# A nanobody on the helical face of CHCHD7

## The target and its site

The target was coiled-coil-helix-coiled-coil-helix domain-containing protein 7 (CHCHD7) from the fish *Denticeps clupeoides*; the chain used may be one domain of it. The binder was a nanobody, a single antibody domain that reaches its target through three loops, CDR1, CDR2 and CDR3. Both chains are numbered sequentially from their first residue.

Target sequence: MMSAGATKVRNQDANPCIDESDASQKCLDRNSYDKAMCSAFFQRYKACRKYWHGVMIQRRRDGVTPDMPTAAEREQILTALGGKPY

Starting nanobody: QVQLQESGGGLVQAGGSLRLSCAASGSTFSTYAMGWYRQAPGKQRELVAVIYREYINYADSVKGRFTISRDNAKNTVYLQMDSLRPEDTAVYYCNAARIPTLSGNYWGQGTQVTVSS

Here is the predicted structure of the unmutated complex.
């Protein structure tokens, strides 16, 4: 169990694409908000959102709760996929 | 519930090609990640390629040379292996894992691929 001191105040269990969102924002900050320079980061963020939404929908159909997989469940799924599919 | 049968292995010269097939029976593919793993003598089994819905992932060592695909009408997944190298020599196993719950994890018997110099 990690200590609380350096942990972000973000709900990782409900928010599967935190890292991709942060990477997009970091790109914008470094490039004076030039969106064209950051297109690949936006595409990865969108792909991340699409992927986990699809998993969530399938879990709803299967009656699995929570419908959005927790952070731990998502890591197991990504391991089965050989890494991020985004 | 899912039974998997690999075919298409064999002996091939370096630079050659093989196409592996994995026929599944007993269930639909739509909720399963279908994958190819390989195990060389004295090594741990490693992921080669996986397909789930429209998403595909490859081990770095095979990117650009191997292609995974599926035919839902035949409940079959394929691994097209091009530009084969001696280090690709292994027993290749088909795997099916049900993604939303990670329930169900099925393996085929394996098919030998041998790449000679």
């Amino acid at each position: 169990m990690m200590s609380a001191g350096a942990t972000k105040v973000r709900n990782q269990d409900a928010n599967p694409c935190i890292d991709e969102s942060d990477a997009s924002q970091k790109c914008l900050d470094r490039n004076s908000y030039d969106k064209a320079m950051c297109s690949a980061f936006f595409q990865r963020y969108k792909a991340c959102r699409k992927y986990w939404h699809g998993v969530m929908i399938q879990r709803r159909r299967d009656g699995v709760t929570p419908d959005m997989p927790t952070a731990a469940e998502r890591e197991q799924i990504l391991t089965a996929l050989g890494g991020k599919p985004y | 519930q899912v039974q998997l049968q690999e075919s298409g292995g064999g002996l091939v010269q370096a630079g050659g090609s093989l196409r592996l097939s994995c026929a599944a029976s007993g269930s639909t593919f739509s909720t399963y990640a279908m994958g190819w793993y390989r195990q060389a003598p004295g090594k741990q089994r490693e992921l080669v390629a996986v397909i789930y819905r429209e998403y595909i992932n490859y081990a770095d060592s095979v990117k650009g040379r191997f292609t995974i695909s599926r035919d839902n009408a035949k409940n079959t997944v394929y691994l097209q292996m091009d530009s084969l190298r001696p280090e690709d020599t292994a027993v290749y196993y088909c795997n099916a894992a049900r993604i939303p719950t990670l329930s169900g994890n099925y393996w085929g018997q394996g098919t030998q691929v041998t790449v000679s110099s």

The site combined two helical stretches of the target with its C-terminal tail. One stretch ran from A47 to D62 and offered K50, Y51, Q58 and R59; the other supplied Q76, I77, A80 and L81. The tail, G82 to P85, lay beside them. The surface was therefore mixed: greasy at I77 and L81, aromatic at Y51, positive at K50 and negative at D62.

In the starting nanobody, CDR2 covered Y51, L81 and the tail, while CDR3 reached D62, R59, Q58, V64, Q76 and I77. All structures and all verdicts on binding below were computed; none was measured. Each variant was compared with the incumbent, the best design up to that point, and replaced it only if predicted to be better.

## The CDR1 edge and the CDR3 tip

The first variant carried T31S, in the binder's CDR1. Predicted affinity was unchanged, and the incumbent stayed. Neither T31 nor S31 held a steady contact with the target, and the two side chains are both small and polar, which probably explains the result. The binder's P100 gained packing against the target's R59, without visible benefit.

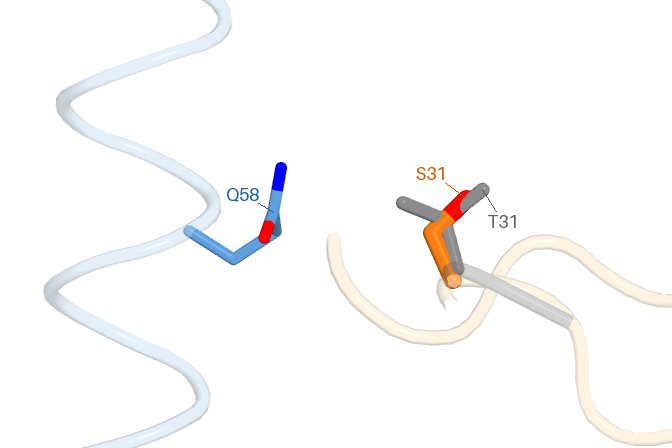
Close-up of T31S near the target's Q58, with the old side chain in gray, the new one in orange and the target's residues in blue. Throughout, dashed lines are the polar contacts of just the one model drawn; the discussion ignores those that don't recur across predictions.

The next variant combined A33R in CDR1, N57S in CDR2 and L102P in CDR3. It was predicted to bind more weakly than the incumbent, which was kept. The model gave no dependable placement for the new side chains. Before the change, A33 only grazed the target's L81, the N57 side chain hydrogen-bonded to the backbone of L81 and G82, and L102 packed against Q76 and I77. A large, charged arginine beside L81 may have contributed, but the three mutations cannot be separated.

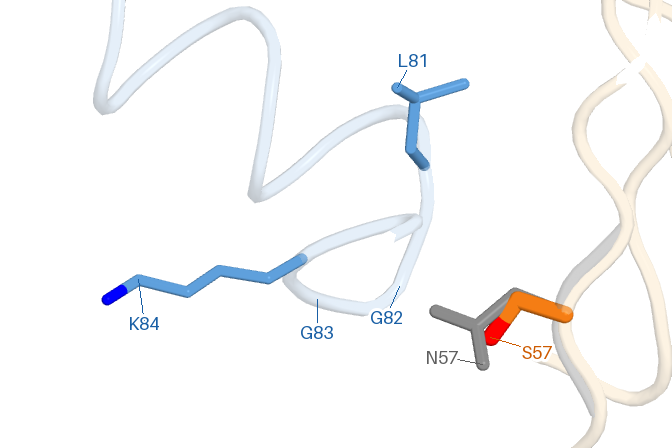
Close-up of N57S, laid onto the earlier design's pose, with the target's L81, G82, G83 and K84.

A33I, T101I and L102I then came together, one in CDR1 and two in CDR3. The combination was computed to be unfavorable, so the incumbent remained. T101 had packed on the target's V64 and L102 on Q76 and I77, but the variant's own contacts could not be modelled reliably. Extra bulk at position 33 is one possible cause; this variant alone could not show which mutation mattered.

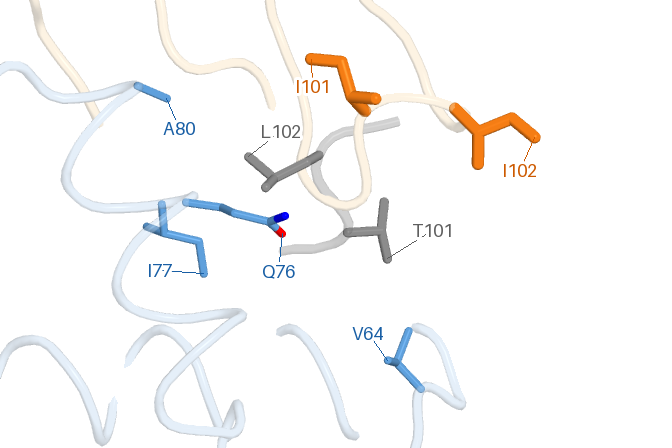
Close-up of L102I and T101I, laid onto the earlier design's pose, with the target's V64, Q76, I77 and A80.

T31K put a positive charge at the CDR1 edge. Predicted affinity stayed level, and the incumbent was retained. K31 formed a salt bridge with the target's D62, where T31 had made no steady contact. However, the binder's R98 already paired with D62 in the incumbent, so a second positive partner may have added little. P100 also gained packing on R59, while I99 lost its packing on L81.

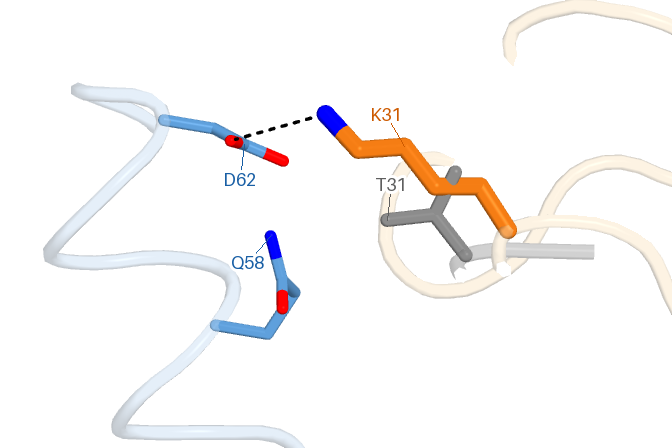
Close-up of T31K with the target's Q58 and D62.

L102V, a single mutation in CDR3, shortened a greasy side chain. It was predicted to bind about as tightly as the incumbent, which stayed in place. V102 still packed on the target's Q76 and I77, as L102 had. Keeping a nonpolar side chain there was probably enough.

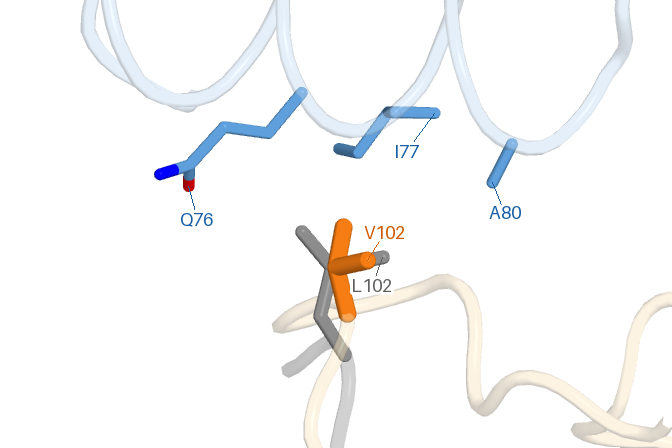
Close-up of L102V with the target's Q76, I77 and A80.

L102I tested another nonpolar shape at the same position. Its predicted affinity matched the incumbent's, and nothing was carried forward. I102 kept its packing on the target's Q76 but lost that on I77, a loss the prediction seemed to tolerate. This also showed that L102I alone did not account for the weaker triple variant containing it.

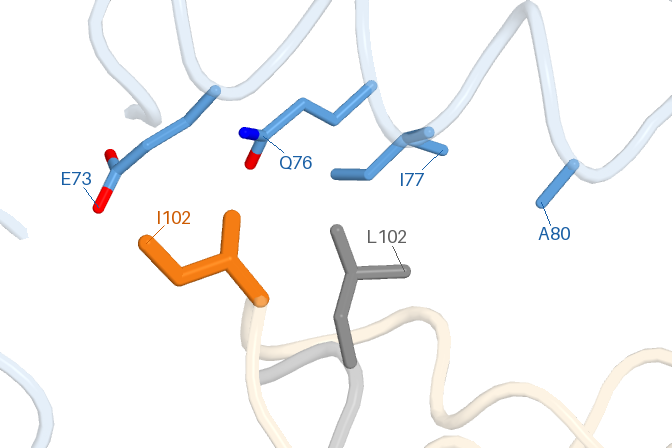
Close-up of L102I with the target's E73, Q76, I77 and A80.

## CDR2 across the helix

A33V in CDR1 was joined by R53L and Y55F in CDR2. Overall, predicted affinity did not move, and the incumbent stayed. V33 packed on the target's L81, which A33 had only grazed. L53 held no steady contact, where R53 had lightly touched G54 and V55. F55 kept the packing of Y55 on Y51 and P85 and added K50. Elsewhere, the binder's E54 gained packing on K50 and P100 on R59, but Y52 and I99 both lost theirs on L81. Gains and losses may have offset each other.

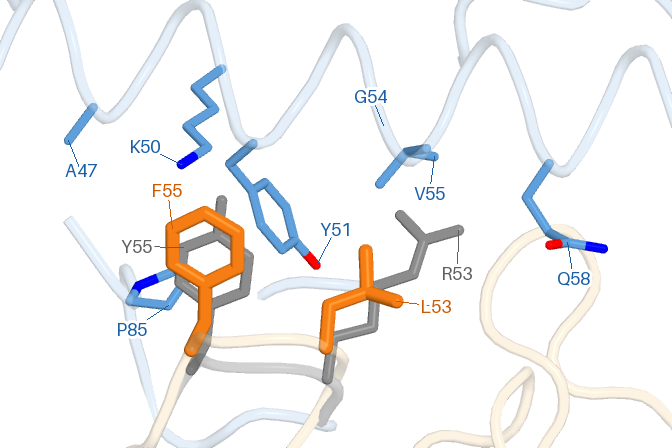
Close-up of Y55F and R53L with the target's A47, K50, Y51, G54, V55, Q58 and P85.

The following variant joined V50T and R53L in CDR2 to I99H in CDR3. It was predicted to impair binding, and the incumbent was kept. V50 had packed on the target's L81, and I99 on I77 and L81; no trustworthy contacts emerged for their replacements. Threonine and histidine are more polar than valine and isoleucine, which may have suited this greasy patch poorly, though the blame cannot be divided.

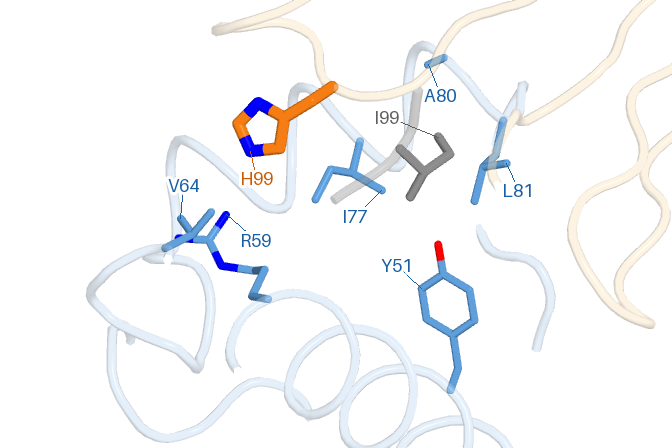
Close-up of I99H, laid onto the earlier design's pose, with the target's Y51, R59, V64, I77, A80 and L81.

A33I returned, now with Y55K and I56T in CDR2. Predicted affinity decreased, leaving the incumbent unchanged. Y55 had packed on the target's Y51 and P85, whereas I56 had made no steady contact. The variant's interface was not resolved with confidence. Lysine at 55 replaced an aromatic ring with a positive charge in a region that also holds the target's K50 and K84, a plausible but unisolated cause.

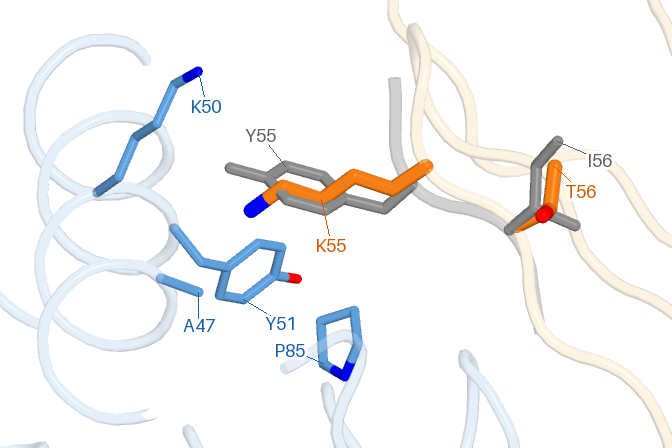
Close-up of Y55K and I56T, laid onto the earlier design's pose, with the target's A47, K50, Y51 and P85.

R53K and Y55V in CDR2 were combined with R98W in CDR3. The result was computed to be unfavorable, and the incumbent held. Two established interactions were at stake: the packing of Y55 on the target's Y51 and P85, and the salt bridge from R98 to D62. What replaced them was too uncertain to read. Loss of the aromatic ring at 55 may have mattered, but the variant did not isolate it.

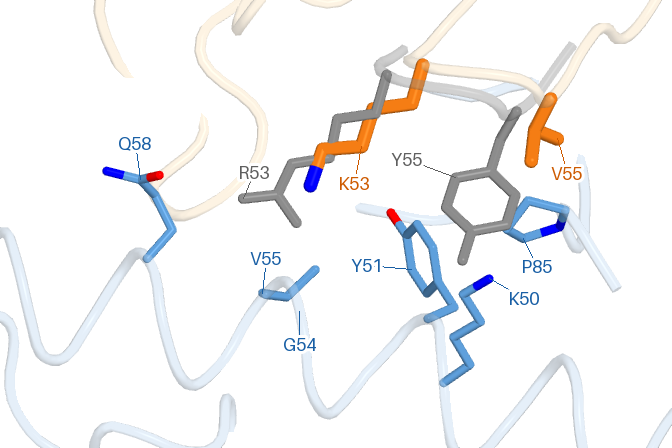
Close-up of Y55V and R53K with the target's K50, Y51, G54, V55, Q58 and P85.

## The Q58 edge and the I77 patch

T31N revisited CDR1 with another polar side chain. Predicted affinity was essentially the same, and the incumbent was not replaced. N31 packed on the target's Q58, a contact T31 had lacked. One added contact at this edge was apparently worth little.

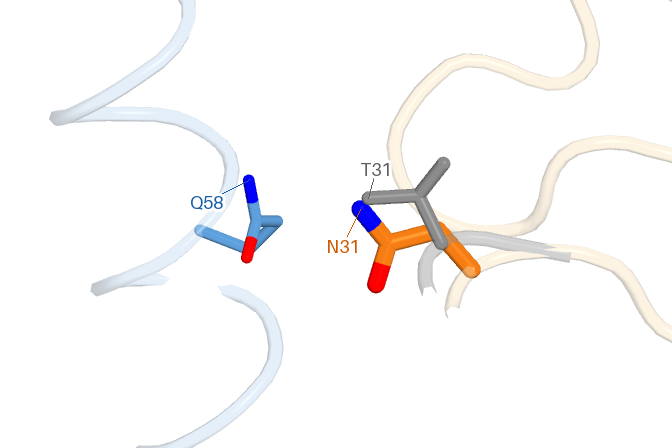
Close-up of T31N with the target's Q58.

L102R placed a long, positive side chain in CDR3. The variant was predicted to bind more weakly, and the incumbent remained. L102 had packed on the target's Q76 and I77; R102 had no reliably modelled contacts. As this was the only mutation, the drop belonged to it, and the likely reason is that a charge fits poorly against nonpolar I77.

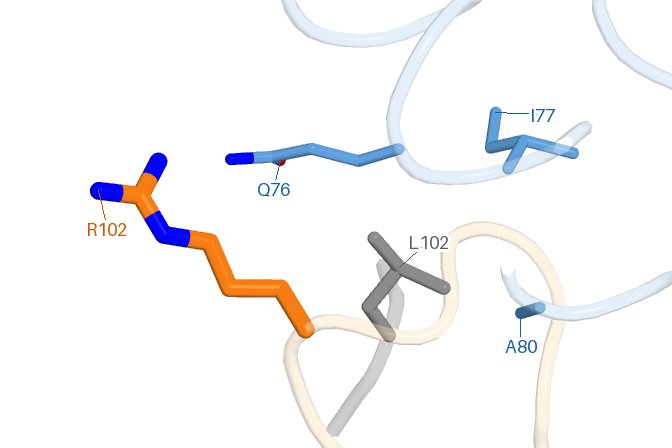
Close-up of L102R with the target's Q76, I77 and A80.

## CDR2 between Y51 and the C-terminal tail

Y52Q exchanged an aromatic CDR2 side chain for a smaller, polar one. Predicted affinity was higher, and this variant became the incumbent. Y52 had packed on the target's Y51 and L81; Q52 packed on Y51 and also hydrogen-bonded to it. Nearby, the binder's Y55 gave up its packing on Y51, but gained packing on L81 and K84 and a side-chain hydrogen bond to the backbone of L81. The smaller residue at 52 may have let Y55 resettle.

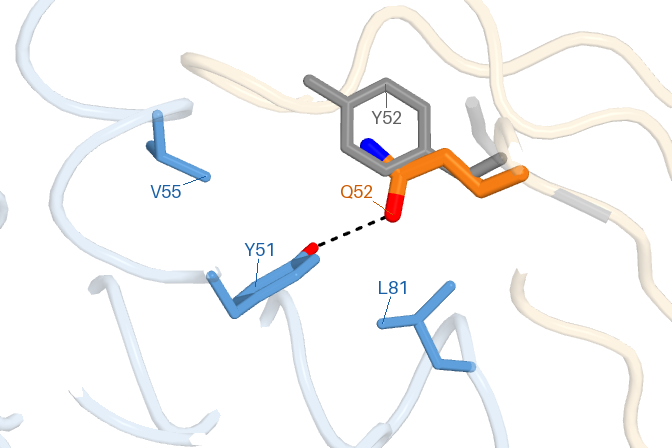
Close-up of Y52Q with the target's Y51, V55 and L81.

Y55F, now alone and beside Q52, removed one hydroxyl group. It was predicted to bind far more tightly and became the new incumbent. The hydrogen bond from Y55 to the backbone of L81 disappeared, along with packing on L81 and K84. In exchange, F55 packed on the target's A47, K50 and Y51 while keeping P85. The binder's R53 gained a side-chain hydrogen bond to the backbone of Y51, N57 gained one to the backbone of G83, and E54 packed on K50. A purely nonpolar ring probably suited this packed position better.

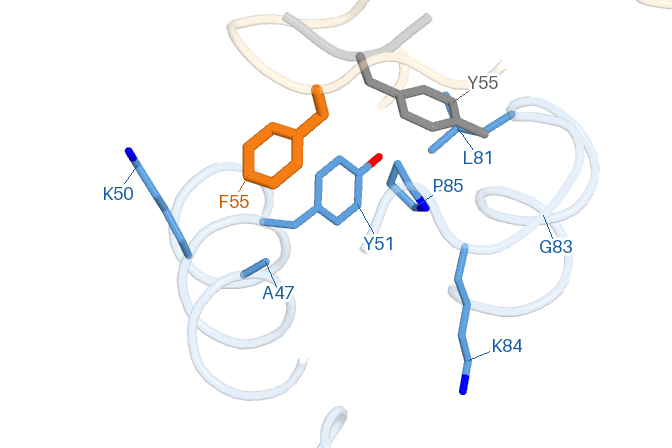
Close-up of Y55F with the target's A47, K50, Y51, L81, G83, K84 and P85.

I56T, tested alone in CDR2, swapped a greasy side chain for a more polar one. Predicted affinity showed no real change, so the incumbent stayed. Both I56 and T56 only grazed the target's P85, and a residue with so little contact probably had little influence.

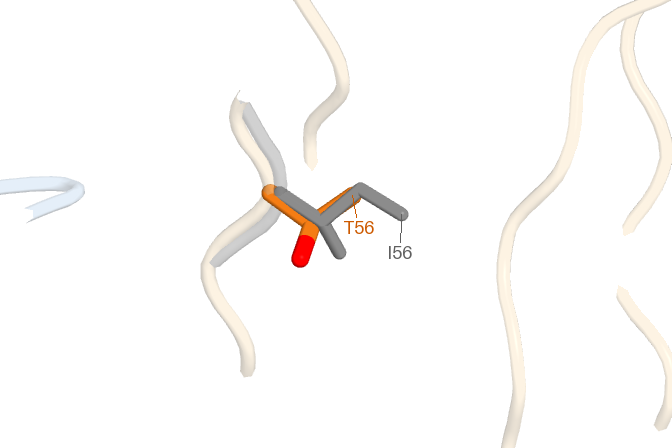
Close-up of I56T, with no target residue close enough to be drawn.

A33R, R53G and G104S spanned all three CDRs. Together they were predicted to bind far more weakly, and the incumbent was kept. R33 packed on the target's A80 and hydrogen-bonded to its backbone, and F55 gained packing on L81 and K84. Against this, G53 lost the hydrogen bond to the backbone of Y51 and the packing on G54. E54 lost both its salt bridge and its packing with K50, and Q52 its packing on Y51. Residue 104 touched nothing before or after. Glycine's lack of a side chain explains the lost contacts at 53, but not necessarily the whole decline.

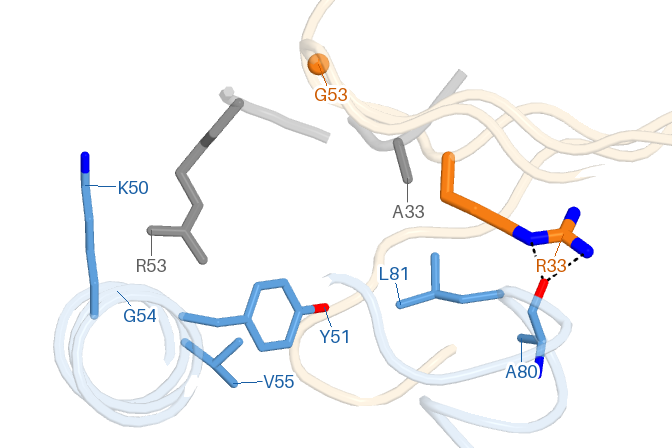
Close-up of R53G and A33R with the target's K50, Y51, G54, V55, A80 and L81.

## CDR3 beside D62

I56T reappeared with two CDR3 mutations, A97L and R98Y. The combination was computed to be favorable and became the incumbent. R98 had formed a salt bridge with the target's D62; Y98 instead hydrogen-bonded to D62 and packed on it. L97 lightly touched A80, where A97 had made no steady contact, while T101 lost its packing on V64. I56T had been neutral alone, so the gain probably lay with A97L, R98Y or both. Tyrosine's ability to pair polar contact with packing offers one possible reason.

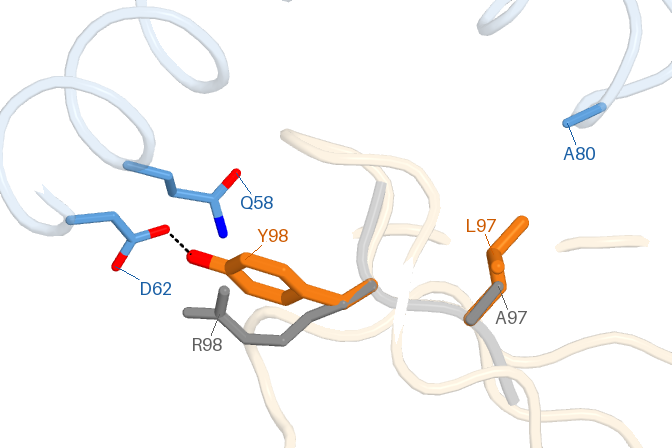
Close-up of R98Y and A97L with the target's Q58, D62 and A80.

P100V changed a CDR3 residue between the target's Q58 and R59. Predicted affinity was no different, and the incumbent stood. V100 kept the packing on both residues and the hydrogen bond from its own backbone to R59, and added packing on V55. Y98 gained a hydrogen bond to Q58, and T101 regained V64. The contacts do not explain why these additions brought no predicted gain.

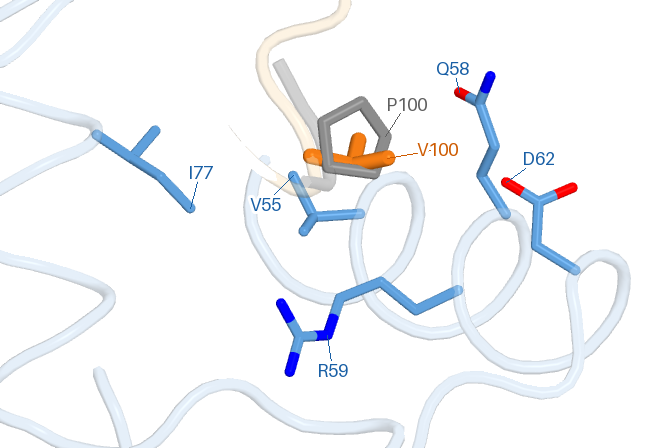
Close-up of P100V with the target's V55, Q58, R59, D62 and I77.

The best design overall was therefore the incumbent carrying Y52Q, Y55F, I56T, A97L and R98Y. It was predicted to bind far more tightly than the starting nanobody.

Best design: QVQLQESGGGLVQAGGSLRLSCAASGSTFSTYAMGWYRQAPGKQRELVAVIQREFTNYADSVKGRFTISRDNAKNTVYLQMDSLRPEDTAVYYCNALYIPTLSGNYWGQGTQVTVSS

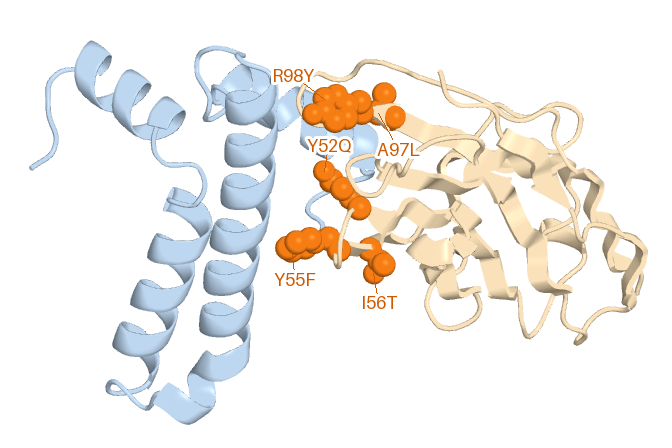
The whole final complex, with the target in pale blue, the binder in pale orange and the side chains that differ from the start as orange spheres.

## What this target wants from a binder

The predictions favored a CDR2 that grips the target's Y51, K50 and tail together. At binder position 55, phenylalanine was strongly favored once glutamine occupied 52; the same mutation brought no net gain in an earlier combination with Y52 still present. Lysine and valine at 55 appeared only in weaker combinations. Glutamine at 52 suited Y51 through both packing and a hydrogen bond. Around them, E54 offered a negative charge to K50, and N57 bonded to the tail's backbone. R53 is worth keeping in this setting, though its own contribution was never isolated.

In CDR3, position 102 called for a nonpolar side chain against Q76 and I77: leucine, valine and isoleucine were predicted to be equivalent, while arginine was unfavorable. Nonpolar V50 and I99 also faced the greasy patch around I77 and L81, and their polar replacements failed together with a third mutation. At 98, facing D62, tyrosine belonged to a favorable combination and tryptophan to an unfavorable one. At 100, proline and valine served equally well.

Positions 31 and 56 were tolerant, so new contacts there deserve modest expectations. Position 33 calls for caution: arginine and isoleucine occurred only in weaker combinations, whereas valine was tolerated in one. The predictions thus favor an aromatic, nonpolar anchor at 55, polar partners for Y51, K50 and D62, and no charge against I77.